Engineer: The target is MPN domain-containing protein, with this sequence: MTPLSEVSTKPKTLRFKVIRPVYETLVIKEELPEYINPRTRITSPEQIWEMFSYLRKETKEYFIAAHVDGKNRIVCIDQISVGSLNQSIVHPRETFKSALLSSAAAIILIHNHPTGDPTPSREDMEITRRLKDAGELLGIKVLDHIIIGDTYTSFVSQGLL

The starting minibinder is: SSFDEDILDILIEVYRLSKEGARRLRQVLRMVIRGEFPSEELIEEYLRENFPALTELQMEVMIEFLKRVFRRL

Here is the predicted structure of the unmutated complex.
């Protein structure tokens, strides 16, 4: 029996893919109320409407999850989808992978309707329900869904969540 | 696959579990759904005994997921 110190070896290169999450910085340059700052505790949909006011003038549809801590402060955001929405792209897998990696206590969903009409579509209601149900199983609550247009709709305020 | 299996697949992917580990966890989920566990405590005991390679954080999340599935039955 050959001791391990006598095992023949050859130079080899092993190549593996490594999954590594990274953060980017989103810079928002807008005229905002003085009470809005990075430490703002989210207690109302109006705060989201103001904080994400840059979405009011976007021509593309964005779907965003804001990750919040146990004190309802936004710790990071995830831009899940950008451009013409394919509802199959906004999916529990993509939404909650980042939330699990960021250790989010909860998430807030935010998206804009470039037409200006903040009324939820049937698809908006369906994806919100799926994300809510997934969040309950994962222990990451969906606190609200805010649709930004010329005004906003809060799913919670409308009894839709 | 059911919605519950889709959610488990998120955890499998995030935790980078092996193919064998993933297969075994999907089996546990199916056992829960089929009512093969008489209590939440037995789910926790089974997971702790049979999946020692999970970190404590991964174990706690997996146990709570399975308990939430159980409570909906």
């Amino acid at each position: 029996m050959t001791p391990l110190s006598e095992v023949s070896t050859k130079p080899k290169t092993l190549r593996f893919k490594v999954i590594r999450p990274v953060y980017e910085t989103l810079v928002i340059k807008e005229e905002l109320p003085e009470y809005i700052n990075p430490r703002t505790r989210i207690t109302s949909p109006e705060q989201i409407w103001e904080m994400f006011s840059y979405l009011r003038k976007e021509t593309k549809e964005y779907f965003i999850a804001a990750h919040v801590d146990g004190k309802n402060r936004i710790v990071c955001i995830d831009q899940i989808s950008v451009g013409s929405l394919n509802q199959s792209i906004v999916h529990p897998r993509e939404t909650f992978k980042s939330a699990l990696l960021s250790s989010a206590a909860a998430i807030i969903l935010i998206h804009n309707h470039p037409t200006g009409d903040p009324t939820p579509s049937r698809e908006d209601m369906e994806i919100t329900r799926r994300l809510k149900d997934a969040g309950e199983l994962l222990g990451i609550k969906v606190l609200d869904h805010i649709i930004i247009g010329d005004t906003y709709t809060s799913f919670v305020s409308q009894g839709l969540l | 696959s059911s919605f519950d299996e889709d959610i488990l697949d998120i955890l499998i992917e995030v935790y980078r579990l092996s193919k064998e580990g993933a297969r075994r966890l999907r089996q546990v989920l199916r056992m829960v759904i089929r009512g093969e566990f008489p209590s939440e405590e037995l789910i926790e005991e089974y997971l702790r005994e049979n999946f020692p390679a999970l970190t404590e954080l991964q174990m706690e999340v997996m146990i709570e997921f399975l308990k939430r599935v159980f409570r909906r039955l």

Analyst: All structures and outcomes here are computed predictions, with no experimental measurement behind them.

Engineer: What does Arg68→Ile do to the binder?

Analyst: Arg68, on binder helix 4, rests against the target's Leu137 and hydrogen bonds to its backbone. The substitution is predicted to impair binding, so the starting design remains the template, the design we build on. The mutant has no reliable placement on the target. Isoleucine may lack the reach or the polar tip that this spot favors.

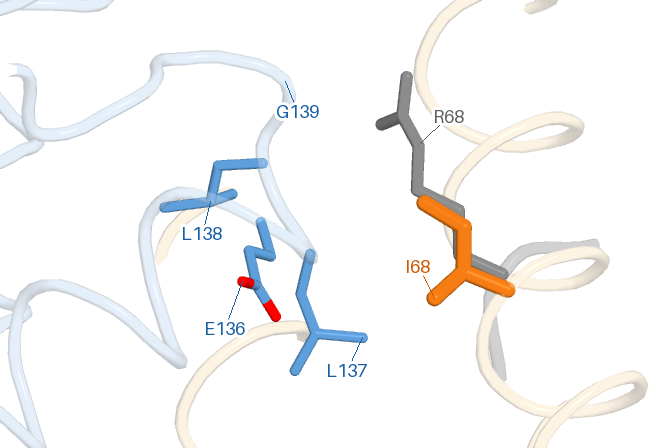
Arg68→Ile beside target Glu136, Leu137, Leu138 and Gly139, with the old side chain gray, the new one orange and target residues blue. Dashes in these pictures mark polar contacts in a single prediction; a bond that most other predictions lack is treated as absent in the text.

Engineer: And Arg68→Leu, at that same contact with target Leu137?

Analyst: It ranks worse than the template, and its contacts are uncertain. Two leucines often pack well together, so I infer that arginine offers something beyond a greasy surface.

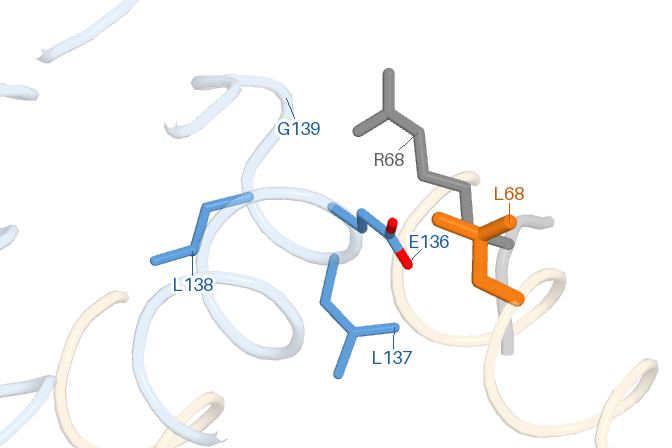
Arg68→Leu near target residues Glu136 to Gly139.

Engineer: How about Ile10→Tyr, on binder helix 1?

Analyst: Ile10 lies against the target's Pro92 and Arg93. This mutant is predicted to bind more weakly. No dependable binding position emerges, but a long, rigid ring may fit poorly where the compact isoleucine sits.

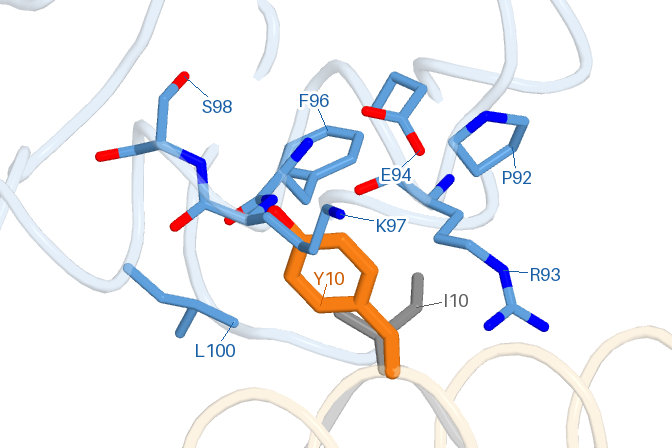
Ile10→Tyr overlaid on the template's pose, with target residues including Pro92, Arg93 and Lys97.

Engineer: What if the ring goes on helix 4, as Arg68→Tyr?

Analyst: That replaces the side chain that both touches and hydrogen bonds to target Leu137, and it is expected to hurt. The new contacts are unresolved. Tyrosine can donate a hydrogen bond, but it has neither arginine's flexibility nor its charge, and either could matter.

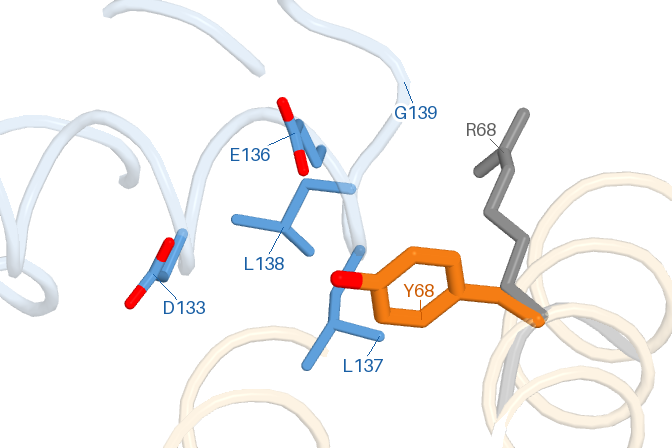
Arg68→Tyr overlaid on the template's pose, near target Asp133 and Glu136 to Gly139.

Engineer: And a small side chain next to target Leu137, with Arg68→Val?

Analyst: Predicted binding is weaker, with no clear docking arrangement. Valine is short and nonpolar, and its branching near the backbone suits helices poorly, which may add to the cost of losing arginine.

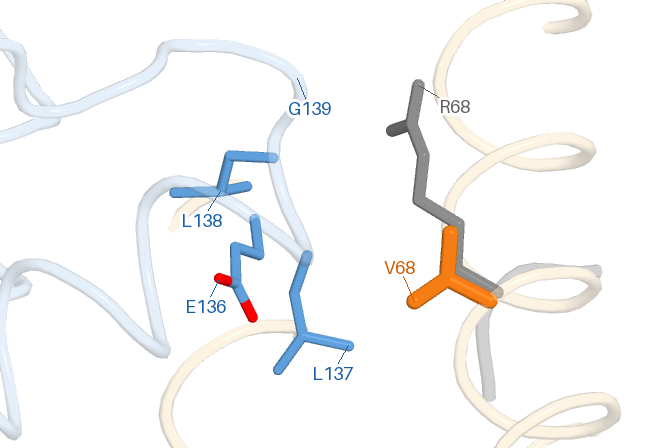
Arg68→Val beside target Glu136, Leu137, Leu138 and Gly139.

Engineer: What happens with Ile7→Arg?

Analyst: Ile7, on binder helix 1, nestles among the target's Ala134, Leu137 and Leu138. The mutant ranks worse and cannot be placed with confidence. Those three partners have purely hydrocarbon side chains, so arginine would probably bring a charge into a patch that cannot compensate for it.

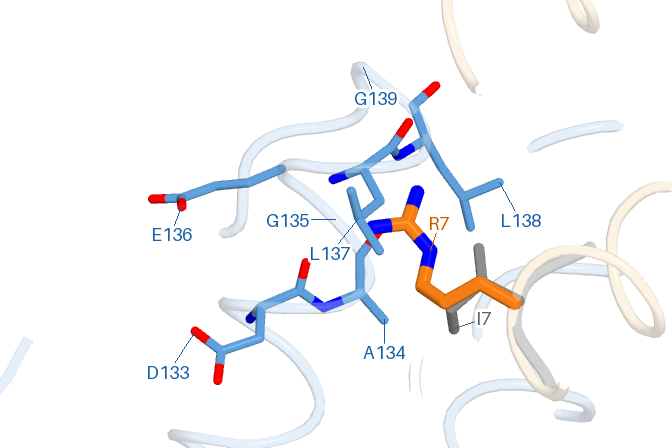
Ile7→Arg overlaid on the template's pose, with target residues Asp133 to Gly139.

Engineer: How does Asp4→Trp + Phe65→Tyr fare?

Analyst: Asp4 on binder helix 1 only grazes target Leu137, while Phe65 on helix 4 presses against it. Predicted binding is essentially unchanged, and neither substitution is kept. Both new rings contact Leu137, and binder Arg72 gains a salt bridge to target Glu136. Added contacts evidently need not improve the ranking. The substitutions could each be neutral, or they could offset one another.

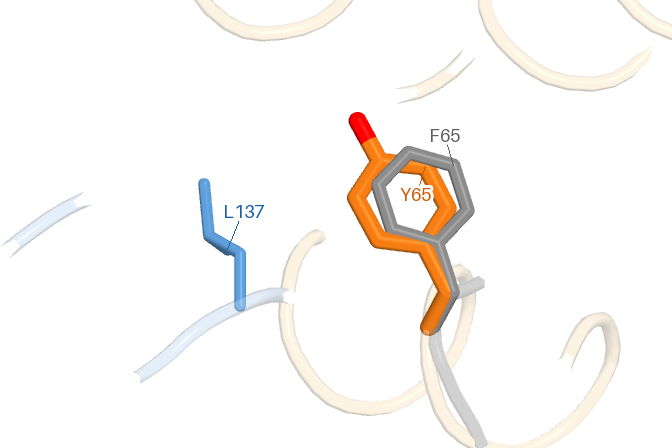
Phe65→Tyr with target Leu137.

Engineer: What about Phe3→Ala?

Analyst: Phe3, near the start of binder helix 1, covers the target's Asp133, Ala134 and Leu137. Alanine there is predicted to impair binding, so the template is still the starting design. The bound arrangement is uncertain, but a methyl group presumably leaves bare much of the target helix that the ring shields from water.

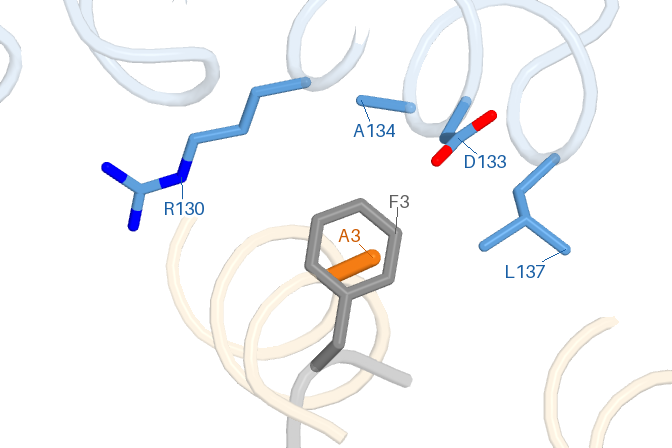
Phe3→Ala with target Arg130, Asp133, Ala134 and Leu137.

Engineer: And Asp6→Glu + Leu42→Ala?

Analyst: Neither Asp6 on binder helix 1 nor Leu42 on helix 3 has a consistent contact with the target. The pair is predicted to improve binding, and this mutant becomes the template. Glu6 just brushes target Pro92, and Ala42 has no regular partner, so the contacts explain little. Glutamate reaches farther and favors helices more than aspartate does, which might contribute, but neither substitution can be credited alone.

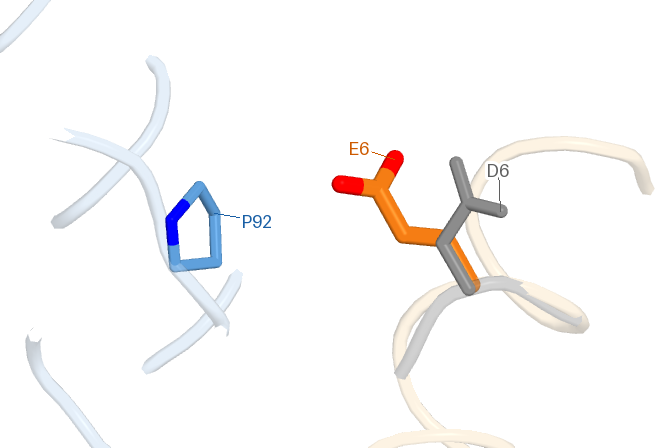
Asp6→Glu with target Pro92.

Engineer: On that template, what does Asp9→Asn + Arg68→Leu do?

Analyst: Asp9 on binder helix 1 makes glancing contact with target Arg93, and binder Arg68 has its packing and hydrogen bond at target Leu137. The mutant ranks far worse, with no trustworthy placement. Leucine at 68 is already unfavorable alone in the starting design, making it a likely contributor. Removing a negative charge near Arg93 may also cost something.

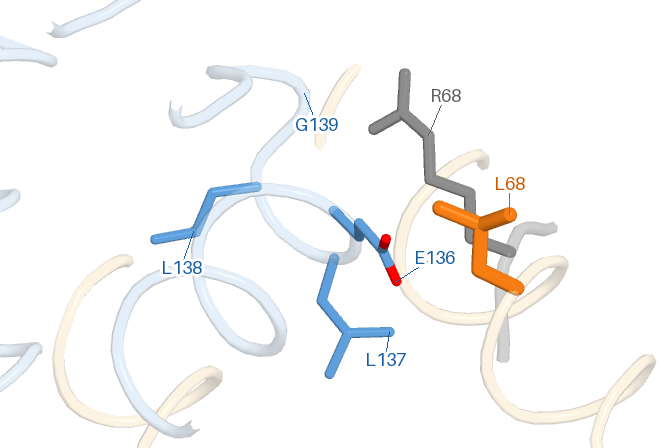
Arg68→Leu with target Glu136, Leu137, Leu138 and Gly139.

Engineer: How about Phe3→Tyr + Glu13→Val?

Analyst: Both sit on binder helix 1. Phe3 meets target Asp133, Ala134 and Leu137, while Glu13 forms salt bridges with target Arg93 and Lys97 and also leans on that lysine. Predicted binding is much weaker, and the new contacts cannot be assigned. Valine cannot pair with those positive charges, and tyrosine adds a hydroxyl that may be awkward to bury. Either could be responsible.

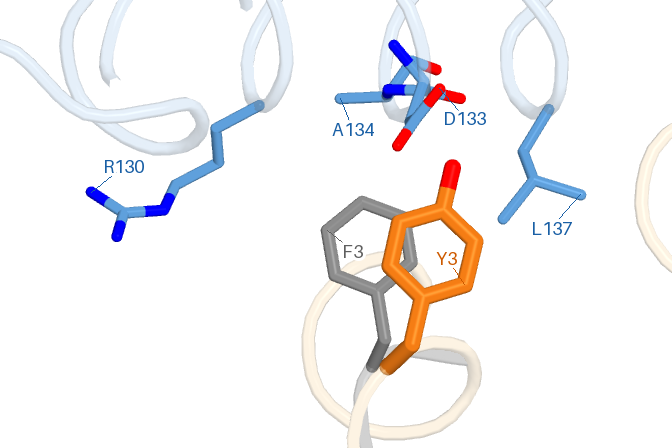
Phe3→Tyr overlaid on the template's pose, with target Arg130, Asp133, Ala134 and Leu137.

Engineer: What is the prediction for Leu11→Lys?

Analyst: Leu11 on binder helix 1 spans the target's Leu100 and Leu138. With lysine, the design is predicted to bind far more weakly and has no well-defined position on the target. As at binder position 7, the likely trouble is a charged group among nonpolar side chains, where it would give up water without gaining a partner.

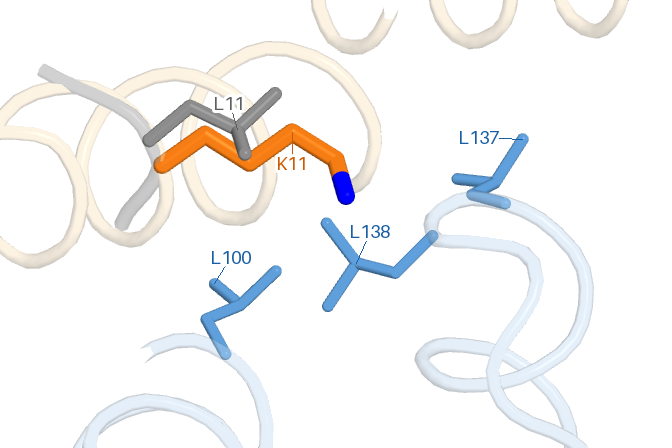
Leu11→Lys overlaid on the template's pose, with target Leu100, Leu137 and Leu138.

Engineer: And Glu64→Ala?

Analyst: Glu64 is on binder helix 4 and makes no lasting contact with the target. The mutant ranks about level with the template, which keeps its glutamate. Alanine does not engage the target either, which probably explains the tolerance.

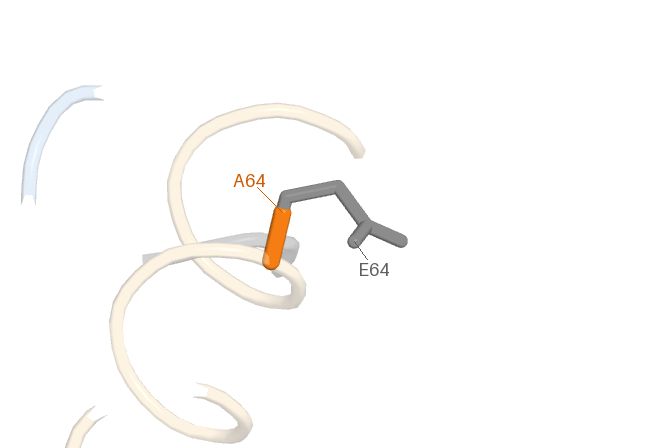
Glu64→Ala, with no target residue near enough to draw.

Engineer: What about its neighbors on helix 4, Phe65→Trp + Val69→Met?

Analyst: Phe65 sits against target Leu137, and Val69 only just reaches the same residue. Together the substitutions are expected to hurt considerably. No reliable complex emerges. Both side chains grow, so they may crowd Leu137 or disturb the packing of the binder's own helices, though their effects cannot be separated.

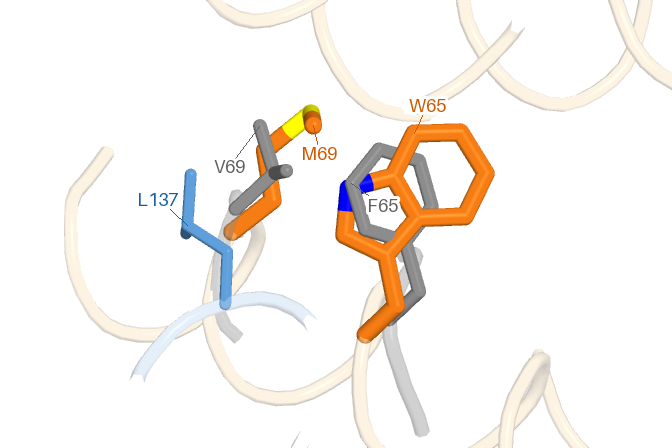
Phe65→Trp + Val69→Met with target Leu137.

Engineer: How does Ile10→Val + Leu11→His compare?

Analyst: Binder Ile10 contacts target Pro92 and Arg93, and binder Leu11 contacts target Leu100 and Leu138. This mutant ranks far worse than the template, and its interface is unresolved. Valine trims one nonpolar contact while histidine puts a polar ring into the next. A cost from histidine would agree with the lysine result at 11, but valine's share is unknown.

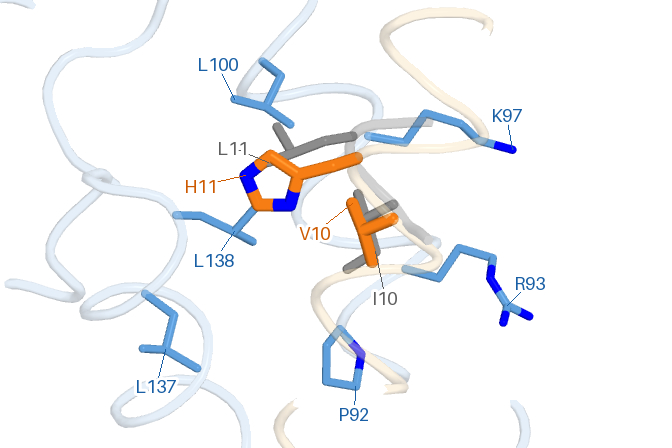
Ile10→Val + Leu11→His with target Pro92, Arg93, Lys97, Leu100, Leu137 and Leu138.

Engineer: And Ile10→Asn + Arg68→His?

Analyst: That alters both the helix 1 contact with target Pro92 and Arg93 and the helix 4 contact with target Leu137. The pair is predicted to impair binding severely, leaving the docking uncertain. Asparagine is probably too polar to lie comfortably against proline, and histidine is shorter than arginine and mostly uncharged. The loss could come from either or both.

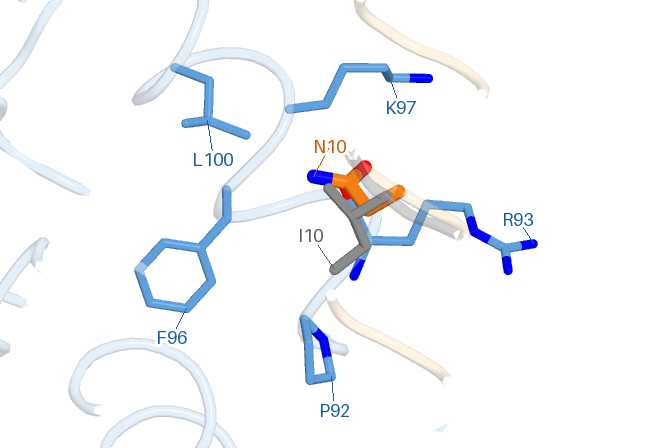
Ile10→Asn overlaid on the template's pose, with target Pro92, Arg93, Phe96, Lys97 and Leu100.

Engineer: What does Asp4→Tyr do?

Analyst: Binder Asp4 makes only a faint contact with target Leu137. This mutant is predicted to bind more tightly and becomes the template, carrying Glu6 and Ala42 along. Tyr4 packs against Leu137, and an aromatic face plausibly suits that leucine better than a small charged group does. Tryptophan makes the same contact without a net gain, but it comes paired with Phe65→Tyr in an earlier template, so the two rings cannot be compared directly.

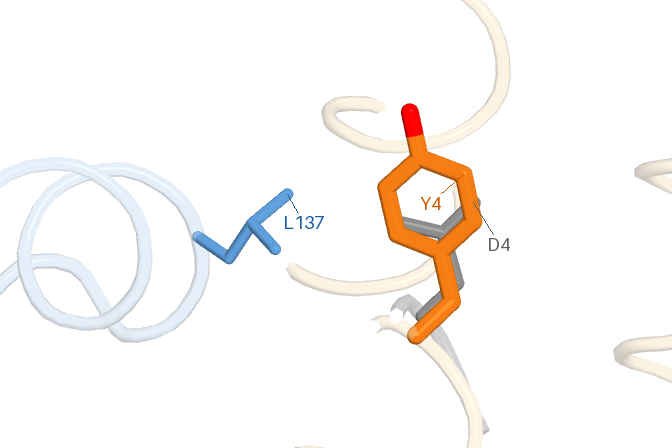
Asp4→Tyr with target Leu137.

Engineer: With Tyr4 in place, what about Arg68→Trp?

Analyst: Binder Arg68 still lies along target Leu137 and bonds to its backbone. Predicted binding is far weaker with tryptophan, so arginine stays. The mutant's contacts cannot be read reliably. Since small, branched and aromatic replacements all fare poorly, I suspect the position favors arginine's combination of length, flexibility and charge.

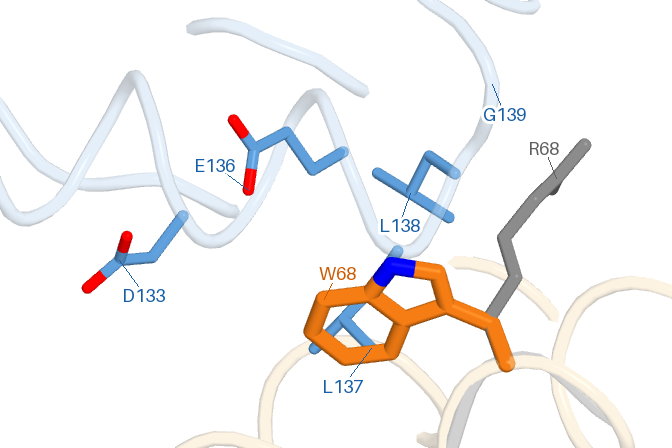
Arg68→Trp overlaid on the template's pose, near target Asp133 and Glu136 to Gly139.

Engineer: And Leu17→Val?

Analyst: Leu17 lies in a binder loop, with no persistent target contact. The substitution is expected to help, and it joins the template. Val17 does not engage the target either, but contacts shift elsewhere. Binder Arg72 gains packing and a salt bridge with target Asp133, while binder Val14 loses touch with target Leu101. Binder Arg68 now meets target Gly139 and gives up its hydrogen bond to Leu137, so that bond alone seems not to explain the preference for arginine. The loop change may adjust how the helices sit, though the contacts do not show how.

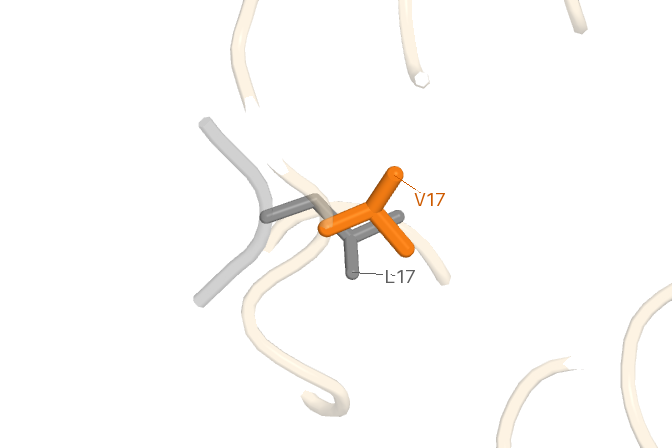
Leu17→Val, with no target residue close enough to show.

Engineer: Which design ranks best overall?

Analyst: The one carrying Asp4→Tyr + Asp6→Glu + Leu17→Val + Leu42→Ala. It ranks far better than the start, and its interface is predicted with confidence. Its sequence is: SSFYEEILDILIEVYRVSKEGARRLRQVLRMVIRGEFPSEEAIEEYLRENFPALTELQMEVMIEFLKRVFRRL

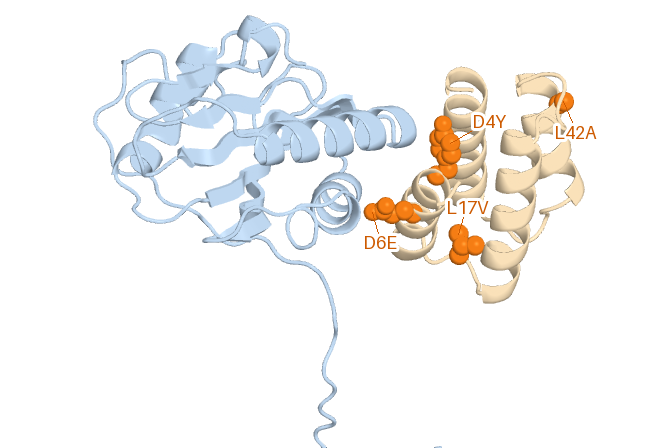
The whole final complex, with the target pale blue, the binder pale orange and the side chains that differ from the start as orange spheres.

Engineer: So what does this target want from a binder?

Analyst: The predictions favor a nonpolar helix face with charged partners along its edge. On binder helix 1, Phe3 and Ile7 cover the target around Ala134 and Leu137, Ile10 meets target Pro92 and Arg93, Leu11 spans target Leu100 and Leu138, and Val14 rests on target Lys97 and Leu100. That suggests a phenyl ring at 3 and aliphatic side chains at the others. Target Leu137 is a focal point, also enclosed by the binder's aromatic Tyr4 and Phe65.

Around that patch, the modelled complex pairs opposite charges. Binder Glu13 bridges to target Arg93 and Lys97, binder Glu6 reaches target Arg130 in the final design, and binder Arg72 pairs with target Asp133 and Glu136. At binder position 68, beside target Leu137 and Gly139, arginine is favored over every replacement tried.

The predictions argue against positive charges at binder positions 7 and 11, against cutting Phe3 down to alanine, and against tyrosine at 10. Removing the acid at 13 or enlarging 65 and 69 also looks unfavorable, although that evidence comes only from paired substitutions.